Editing a minibinder against NUDT15

The target is the nucleotide triphosphate diphosphatase NUDT15: MAGNAKRPKVGVGVFIFSPLHPGCVLIGKRKGSDGQGTYGLPGGHLEFGEEWHECAKREIFEETGLTVKNVGFAAVVNSVILKEEYHYITIFMKTEIDTENGIGEPINTEPDKCEGWEWHEWNSKMFPSPLFRPLQDARAQGYNPFET

The starting minibinder is: MSELEKEILEAKKEARDSKMSLEKAEEMIEVLSPVLEELKKSGGNKIVIIQLEQVLSILRRRIRKHQ

Structure prediction before any mutation:
Amino acid sequence: MAGNAKRPKVGVGVFIFSPLHPGCVLIGKRKGSDGQGTYGLPGGHLEFGEEWHECAKREIFEETGLTVKNVGFAAVVNSVILKEEYHYITIFMKTEIDTENGIGEPINTEPDKCEGWEWHEWNSKMFPSPLFRPLQDARAQGYNPFET
Amino acid sequence: MSELEKEILEAKKEARDSKMSLEKAEEMIEVLSPVLEELKKSGGNKIVIIQLEQVLSILRRRIRKHQ
């Protein structure tokens, strides 16, 4: 059964916490890419040679301008959508805004890719929907970034 | 919006353009790096500084991908 094998891609998504928005995570409505019209976390592709925490800090800064601290592991999901030729292993990291050494609120610096960043309480029944598939998978499996 | 802010916004669009050549990316880094350094030295607007740093990060990553 040898052939031209497709490989899953690896992405990083980041739960960003803020002392100014307790119980909330930062999400935005995606544009112009996989999951257009769904809500997702800041994040992107893991690059060759890049550690997970490096990817998290890089993507956060590039997409929001935020400086963060205490980057740690949160969860990992395997999301397979064969109809869309989509297969990602998504590594979720968690971190908090370093309001003492940077801006306290995100800037939407990639408006062609995101409609804007919003703070939403994770445990609210009013949490936005629909979610980008990897985030939906983590939430559906019972992951809660505010519990250990 | 200042002329500098307009130039940074345009630079971001160019840096995200998948068709940008490595030569153009290198040229933009050479032009924008001194501007960033001067803004930091003179105490320029923090948001403008962050946006310019973002542009440079994108350009430098494009160059690293082709090494």

All structures and binding effects described here are computed predictions, not measurements.

Problem: What happens when Ile58 to Lys and Lys65 to His are made together in the binder's third helix?

Solution: The variant ranks worse than the start, which remains the running best. Neither design settles into a reliable position on the target, so contacts cannot explain the drop, and neither edit can be blamed alone.

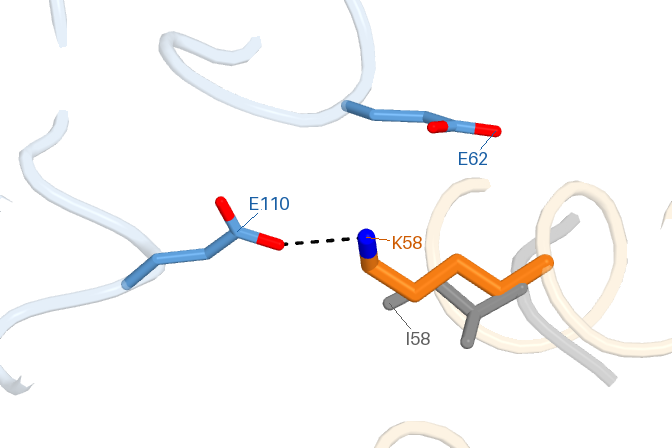
Binder Ile58 to Lys near target Glu62 and Glu110, with the old side chain gray, the new one orange and target residues blue. The close-ups each come from a single predicted structure, whose polar contacts are dashed; the text counts only contacts that most of the models share.

Problem: How does Glu53 to Trp, in the same binder helix, compare with the start?

Solution: Predicted binding is reduced, and the edit is dropped. Tryptophan offers a broad surface for burial, but that is useful only where a matching surface receives it. The binder's placement is uncertain with either residue, leaving the cause unknown.

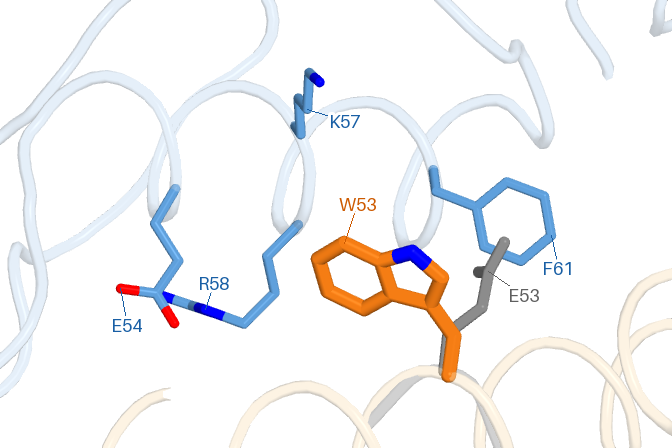
Binder Glu53 to Trp near target Glu54, Lys57, Arg58 and Phe61, with the old binder laid onto the new pose.

Problem: What does Ala25 to Met do in the binder's second helix?

Solution: Predicted binding is essentially unchanged. The longer hydrophobic side chain leaves the docking as uncertain as before, with no contact to interpret, and the start stays in place.

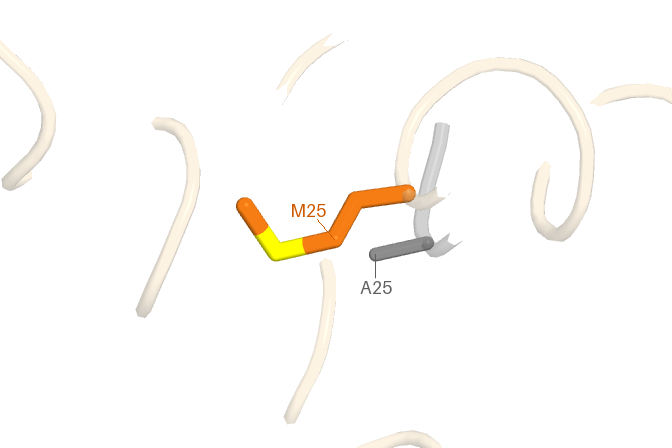
Binder Ala25 to Met, with no target residue close enough to be drawn.

Problem: How does the starting binder respond to Ile58 to Met?

Solution: It ranks about the same. The flexible methionine is modelled against target Glu62, whereas the isoleucine had no dependable placement. A contact can therefore appear without any overall gain, and the edit is not kept.

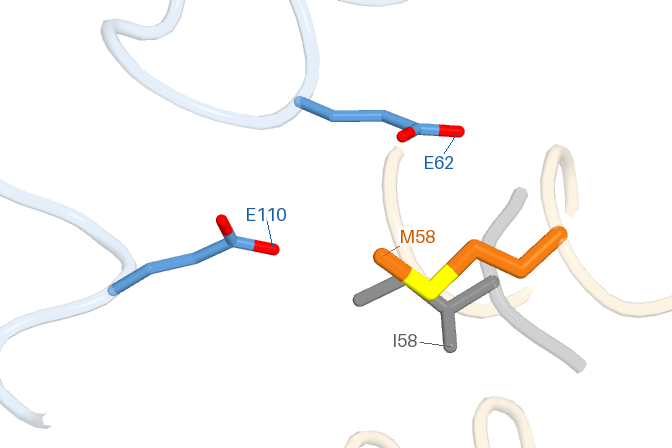
Binder Ile58 to Met near target Glu62 and Glu110.

Problem: What follows from Gln54 to Glu in the binder's third helix?

Solution: The variant is expected to be a weaker binder and is set aside. The edit keeps nearly the same shape while adding a negative charge. That charge may be unwelcome, but neither design docks convincingly enough to show why.

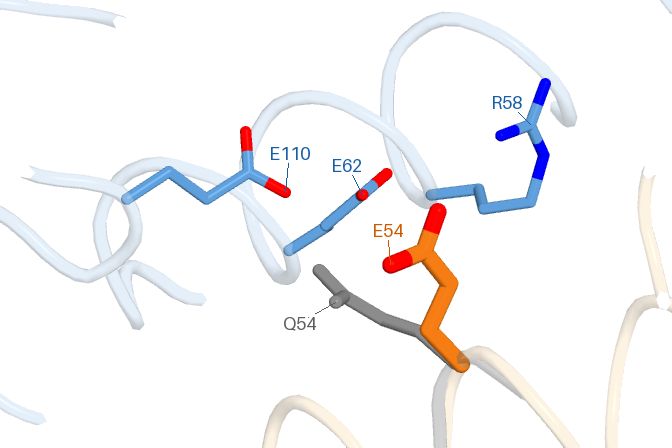
Binder Gln54 to Glu near target Arg58, Glu62 and Glu110, with the old binder laid onto the new pose.

Problem: How do Ile50 to Val and Glu53 to Met fare together in the binder's third helix?

Solution: Predicted affinity falls, so the start is still the running best. One edit shortens a hydrophobic side chain, and the other replaces an acid with a nonpolar chain. With no trustworthy model of either complex, their effects cannot be separated or explained.

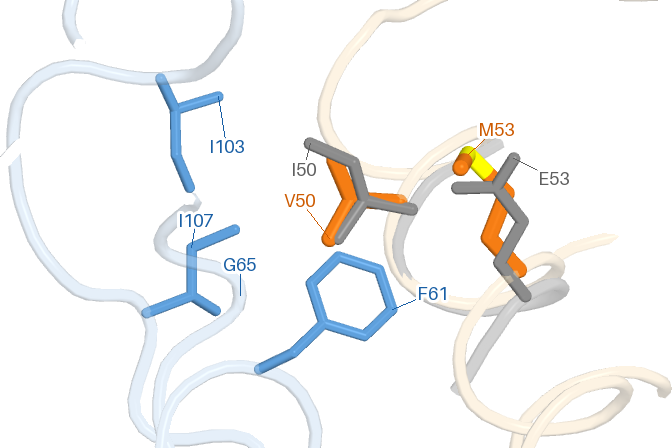
Binder Ile50 to Val and Glu53 to Met near target Phe61, Gly65, Ile103 and Ile107.

Problem: What is the effect of Ser57 to Ala in the third helix of the starting binder?

Solution: Predicted binding stays about level, and the edit is not adopted. Alanine generally suits a helix better than serine does, but here it makes no consistent contact with the target and brings no clear benefit.

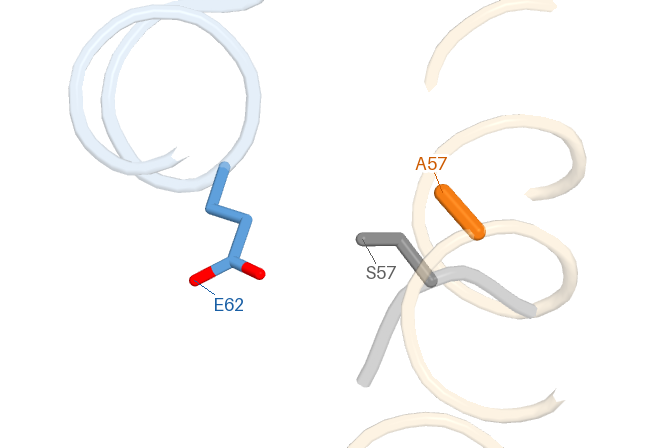
Binder Ser57 to Ala near target Glu62.

Problem: What happens when the starting binder receives Gln54 to Ile?

Solution: Predicted affinity rises sharply, and this design becomes the running best. Where the glutamine version had no settled position, Ile54 rests against Phe61 and Glu62 in a target helix and Thr109 in a target loop. Its branched hydrocarbon chain probably fits a patch formed by the aromatic ring and the nonpolar parts of the other side chains. Burying glutamine or glutamate there would mean stripping water from a polar group.

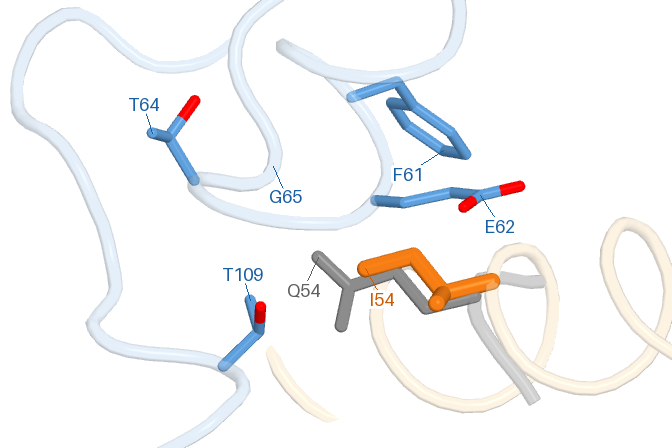
Binder Gln54 to Ile among target Phe61, Glu62, Thr64, Gly65 and Thr109.

Problem: With Ile54 carried forward, what does Lys65 to Arg do near the end of the binder's third helix?

Solution: The ranking hardly moves, and lysine stays. Both side chains form a salt bridge with Glu47 in a target loop. Arginine also lies against that residue, and binder Ile58 picks up contact with target Glu62, without a net gain. Either positive side chain appears adequate.

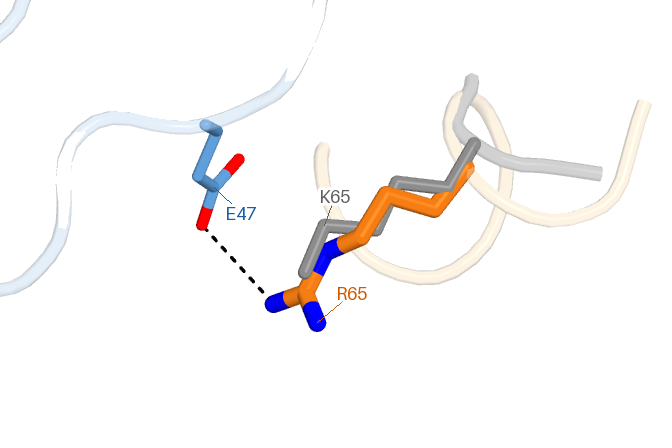
Binder Lys65 to Arg beside target Glu47.

Problem: How does the running best respond to Ile54 to Lys?

Solution: Predicted binding is greatly reduced, and the edit is rejected. The isoleucine's contacts with target Phe61, Glu62 and Thr109 give way to an uncertain placement of the whole binder. Although lysine might seem a partner for Glu62, the result suggests that this spot needs nonpolar packing more than an opposite charge.

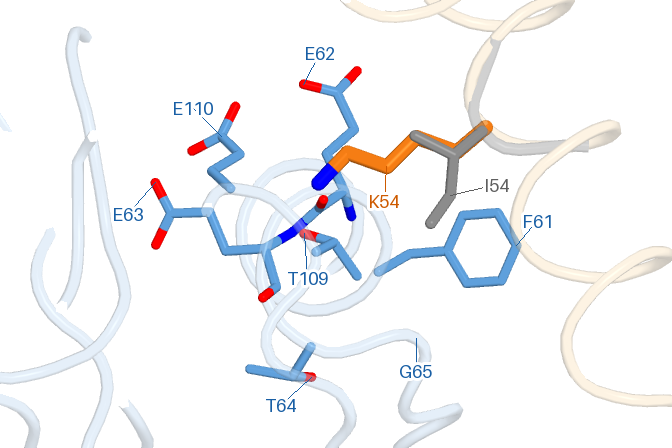
Binder Ile54 to Lys near target Phe61, Glu62 and Thr109, with the variant laid onto the earlier design's pose.

Problem: What does Ser57 to Ala do in the binder that carries Ile54?

Solution: It is predicted to stabilize the complex and joins the running best. Serine only grazed target Glu62, and alanine has no lasting target contact. Elsewhere, binder Leu9 meets target Pro111, and binder Gln51 hydrogen bonds to the backbone of target Thr109. Binder Ile50 and Glu53 lose touch with target Gly65 and Phe61, respectively.

The benefit seems indirect, perhaps a steadier helix or a small change in seating. The same edit was neutral in the starting design, so its value may depend on having an interface to refine.

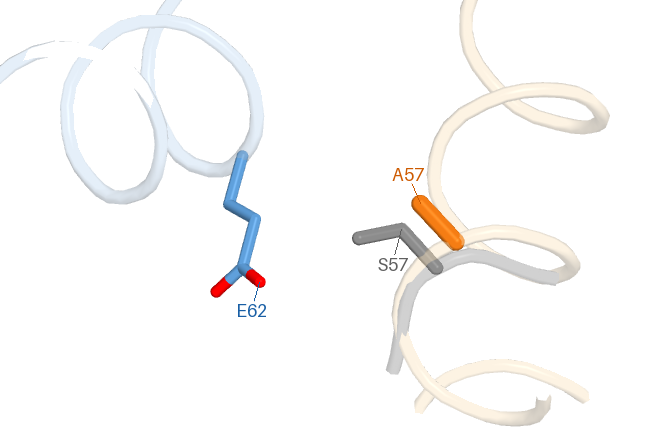
Binder Ser57 to Ala beside target Glu62.

Problem: What comes of pairing Lys13 to Ser in the binder's first helix with Ile58 to Leu in its third?

Solution: The pair ranks far worse and is discarded. Lys13 made only a glancing contact with target Asp112, and serine makes none that persists. Leu58 touches target Glu62 as isoleucine did, while binder Leu9 loses target Pro111. Removing a positive charge near an acidic loop could matter, as could the altered branching at binder position 58, but these modest contact changes do not fully explain so large a drop.

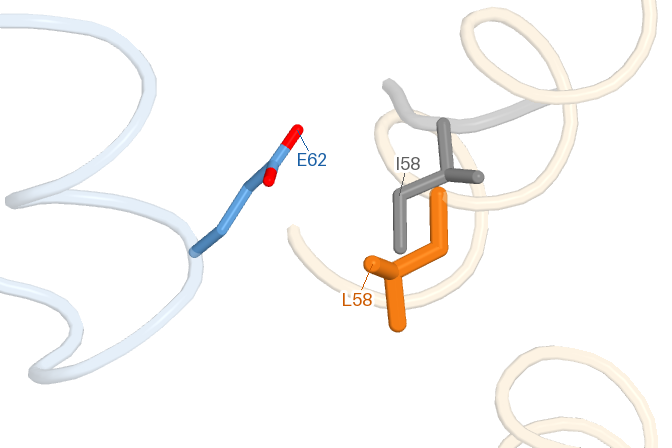
Binder Ile58 to Leu beside target Glu62.

Problem: How does Arg61 to Tyr, in the binder's third helix, affect the complex?

Solution: It is predicted to destabilize it, so arginine stays. Arg61 forms salt bridges with target Glu47 and Glu62, despite lying against the positively charged target Arg58. Tyrosine rests on target Glu47 and Arg58 and hydrogen bonds to target Glu50, while binder Ala57 meets target Phe61. The salt bridges are apparently worth more than these new contacts and the relief of like-charge repulsion.

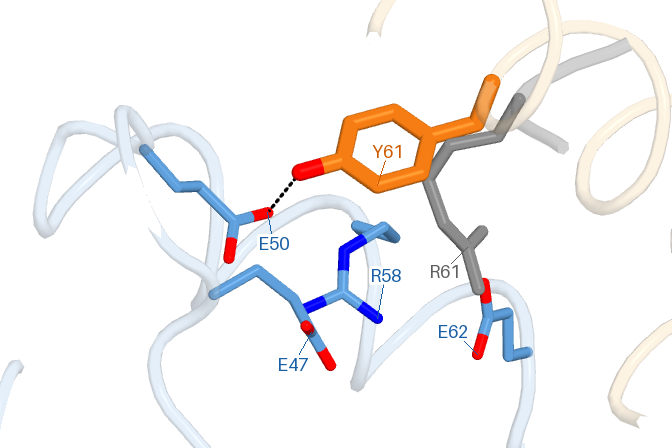
Binder Arg61 to Tyr among target Glu47, Glu50, Arg58 and Glu62.

Problem: What happens with Leu9 to Lys in the binder's first helix together with Ile54 to Gln in its third?

Solution: Predicted affinity falls steeply, and neither edit is kept. Leu9 had covered target Pro111, and Ile54 had covered target Phe61, Glu62 and Thr109. With both made polar, the binder no longer docks reliably. Restoring the starting glutamine could plausibly account for the loss, so the separate cost of Lys9 is unknown.

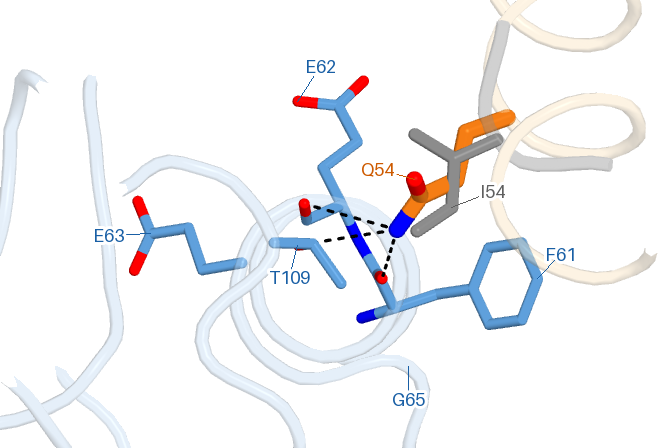
Binder Ile54 to Gln among target Phe61, Glu62, Glu63, Gly65 and Thr109.

Problem: How do Lys46 to Gln and Gln51 to Leu fare together in the binder's third helix?

Solution: Predicted binding is improved, and both edits enter the running best. Gln46 lies against target Ile103, as lysine did. Leu51 keeps contact with target Thr109 but gives up the glutamine's hydrogen bond to its backbone. Binder Leu9 now reaches Thr109 as binder Ile54 leaves it, and binder Lys12 hydrogen bonds to Thr109 and to the backbone of target Glu62.

Leucine may provide a better nonpolar neighbor for the loop while the first helix takes over hydrogen bonding. Because the edits arrive together, neither can claim the gain alone.

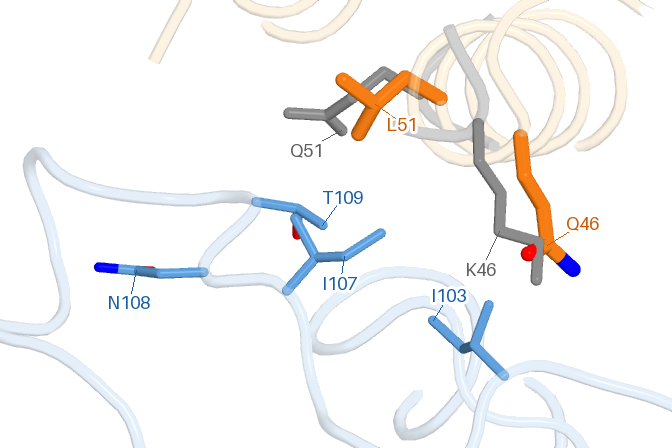
Binder Gln51 to Leu and Lys46 to Gln near target Ile103, Ile107, Asn108 and Thr109.

Problem: What does the charge reversal Glu53 to Lys do in this binder?

Solution: Predicted affinity is little changed, and glutamate is retained. Both residues lean on target Phe61, though binder Lys12 loses its packing against target Thr109 in the variant. The aromatic ring probably meets the hydrocarbon stem of either side chain, making the charge at the tip unimportant.

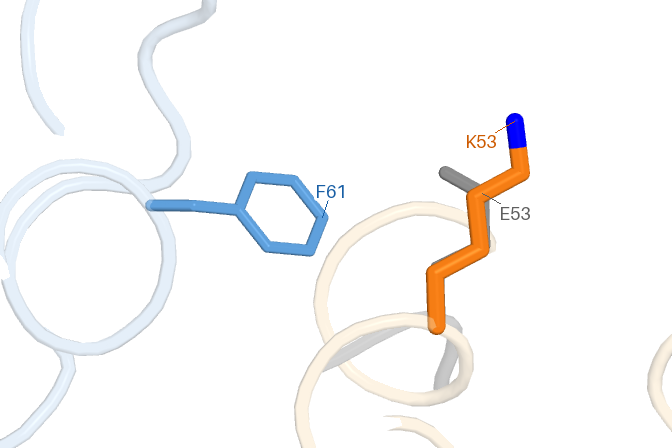
Binder Glu53 to Lys beside target Phe61.

Problem: How does Arg16 to Lys, in the binder's first helix, compare with the running best?

Solution: The two rank about equally, and arginine stays. Arg16 forms salt bridges with target Glu62 and Glu110 but sits close to the positive target Lys113. Lysine keeps the bridge to Glu62 and loses both the Glu110 attraction and the Lys113 repulsion, changes that may roughly cancel.

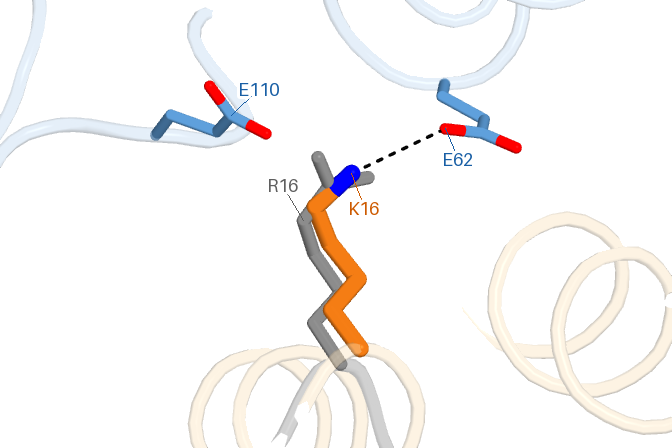
Binder Arg16 to Lys near target Glu62 and Glu110.

Problem: What follows when the binder receives both Gln46 to Tyr and Leu51 to Tyr?

Solution: The variant is expected to be a much weaker binder and is dropped. Tyr46 still touches target Ile103, and Tyr51 reaches target Ile107 as well as Thr109. Binder Ile54 regains Thr109, but binder Leu9 and Lys12 lose their packing against it, and binder Ile50 leaves target Gly65. One or both bulky rings may push the target loop and the binder out of their better fit.

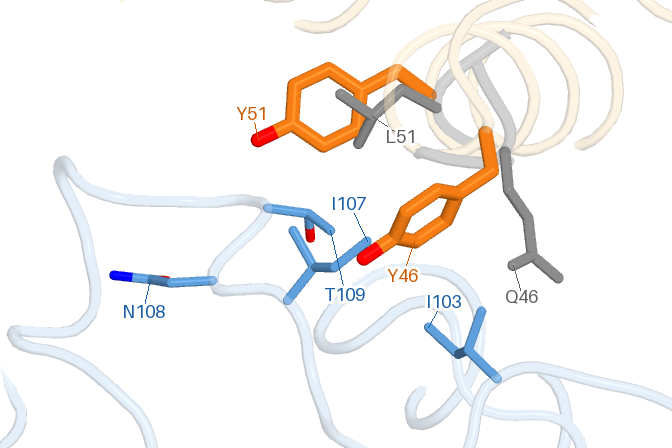
Binder Leu51 to Tyr and Gln46 to Tyr near target Ile103, Ile107, Asn108 and Thr109.

Problem: What is the result of combining Leu51 to His with Arg61 to Tyr in the binder?

Solution: Predicted binding is strongly reduced, and the running best stands. His51 still contacts target Thr109. Tyr61 again trades the salt bridges to target Glu47 and Glu62 for packing and a hydrogen bond to target Glu50. Binder Ile54 and Ala57 gain contact with target Thr109 and Phe61, respectively, but binder Leu9 loses target Thr109 and Pro111, and binder Lys12 loses its bond to the target Glu62 backbone. Tyr61 was unfavorable alone in an earlier step, and histidine may add to the cost by unsettling the first helix's fit.

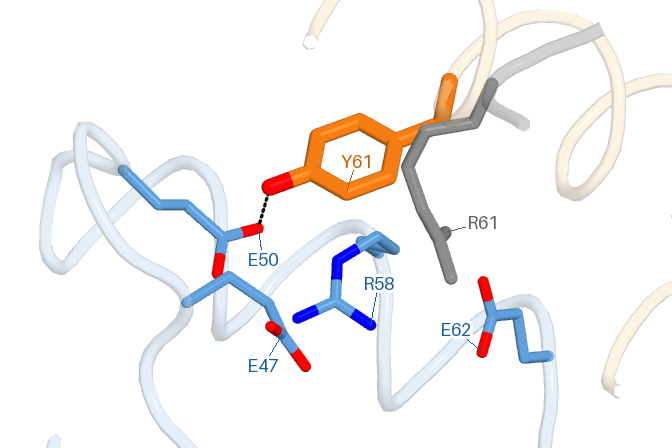
Binder Arg61 to Tyr near target Glu47, Glu50, Arg58 and Glu62.

The best design overall carries Lys46 to Gln, Gln51 to Leu, Gln54 to Ile and Ser57 to Ala. It ranks far better than the start and has a confidently predicted interface. Its sequence is: MSELEKEILEAKKEARDSKMSLEKAEEMIEVLSPVLEELKKSGGNQIVIILLEIVLAILRRRIRKHQ

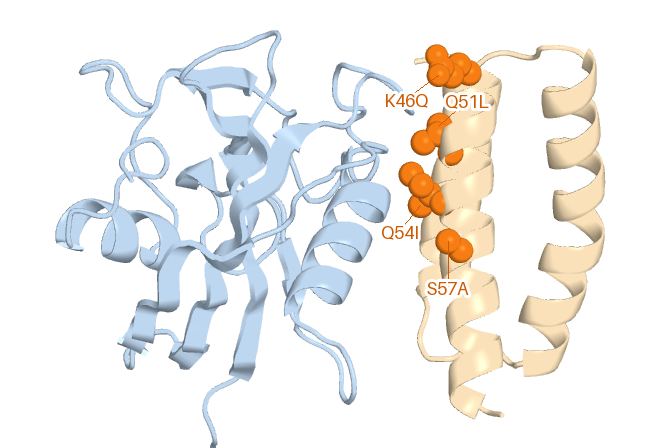
The final complex, with the target pale blue, the binder pale orange and side chains that differ from the start as orange spheres.

For this target, the predictions favor a nonpolar center supported by positive charges. The clearest need is a hydrophobic side chain at binder position 54, where isoleucine meets target Phe61 and Glu62. Around it, binder Leu9 and Leu51 cover target Thr109, with Leu9 also on Pro111. Binder Gln46, Ile47 and Ile50 lie along the target patch of Ile103, Ile107 and Gly65, and binder Ile58 rests on target Glu62. Alanine is preferred to serine at binder position 57 once Ile54 is present.

The target's acids are matched by basic binder residues: Lys12 with Glu110, Lys13 with Asp112, Arg16 with Glu62 and Glu110, Arg61 with Glu47 and Glu62, and Lys65 with Glu47. Lysine or arginine serves at binder positions 16 and 65, and position 53 tolerates either charge. The predictions argue against polar or charged side chains at binder position 54 and against trading Arg61 for tyrosine. They also caution against rings at binder positions 46 and 51, and against Ser13 with Leu58, though those edits were tested only in pairs.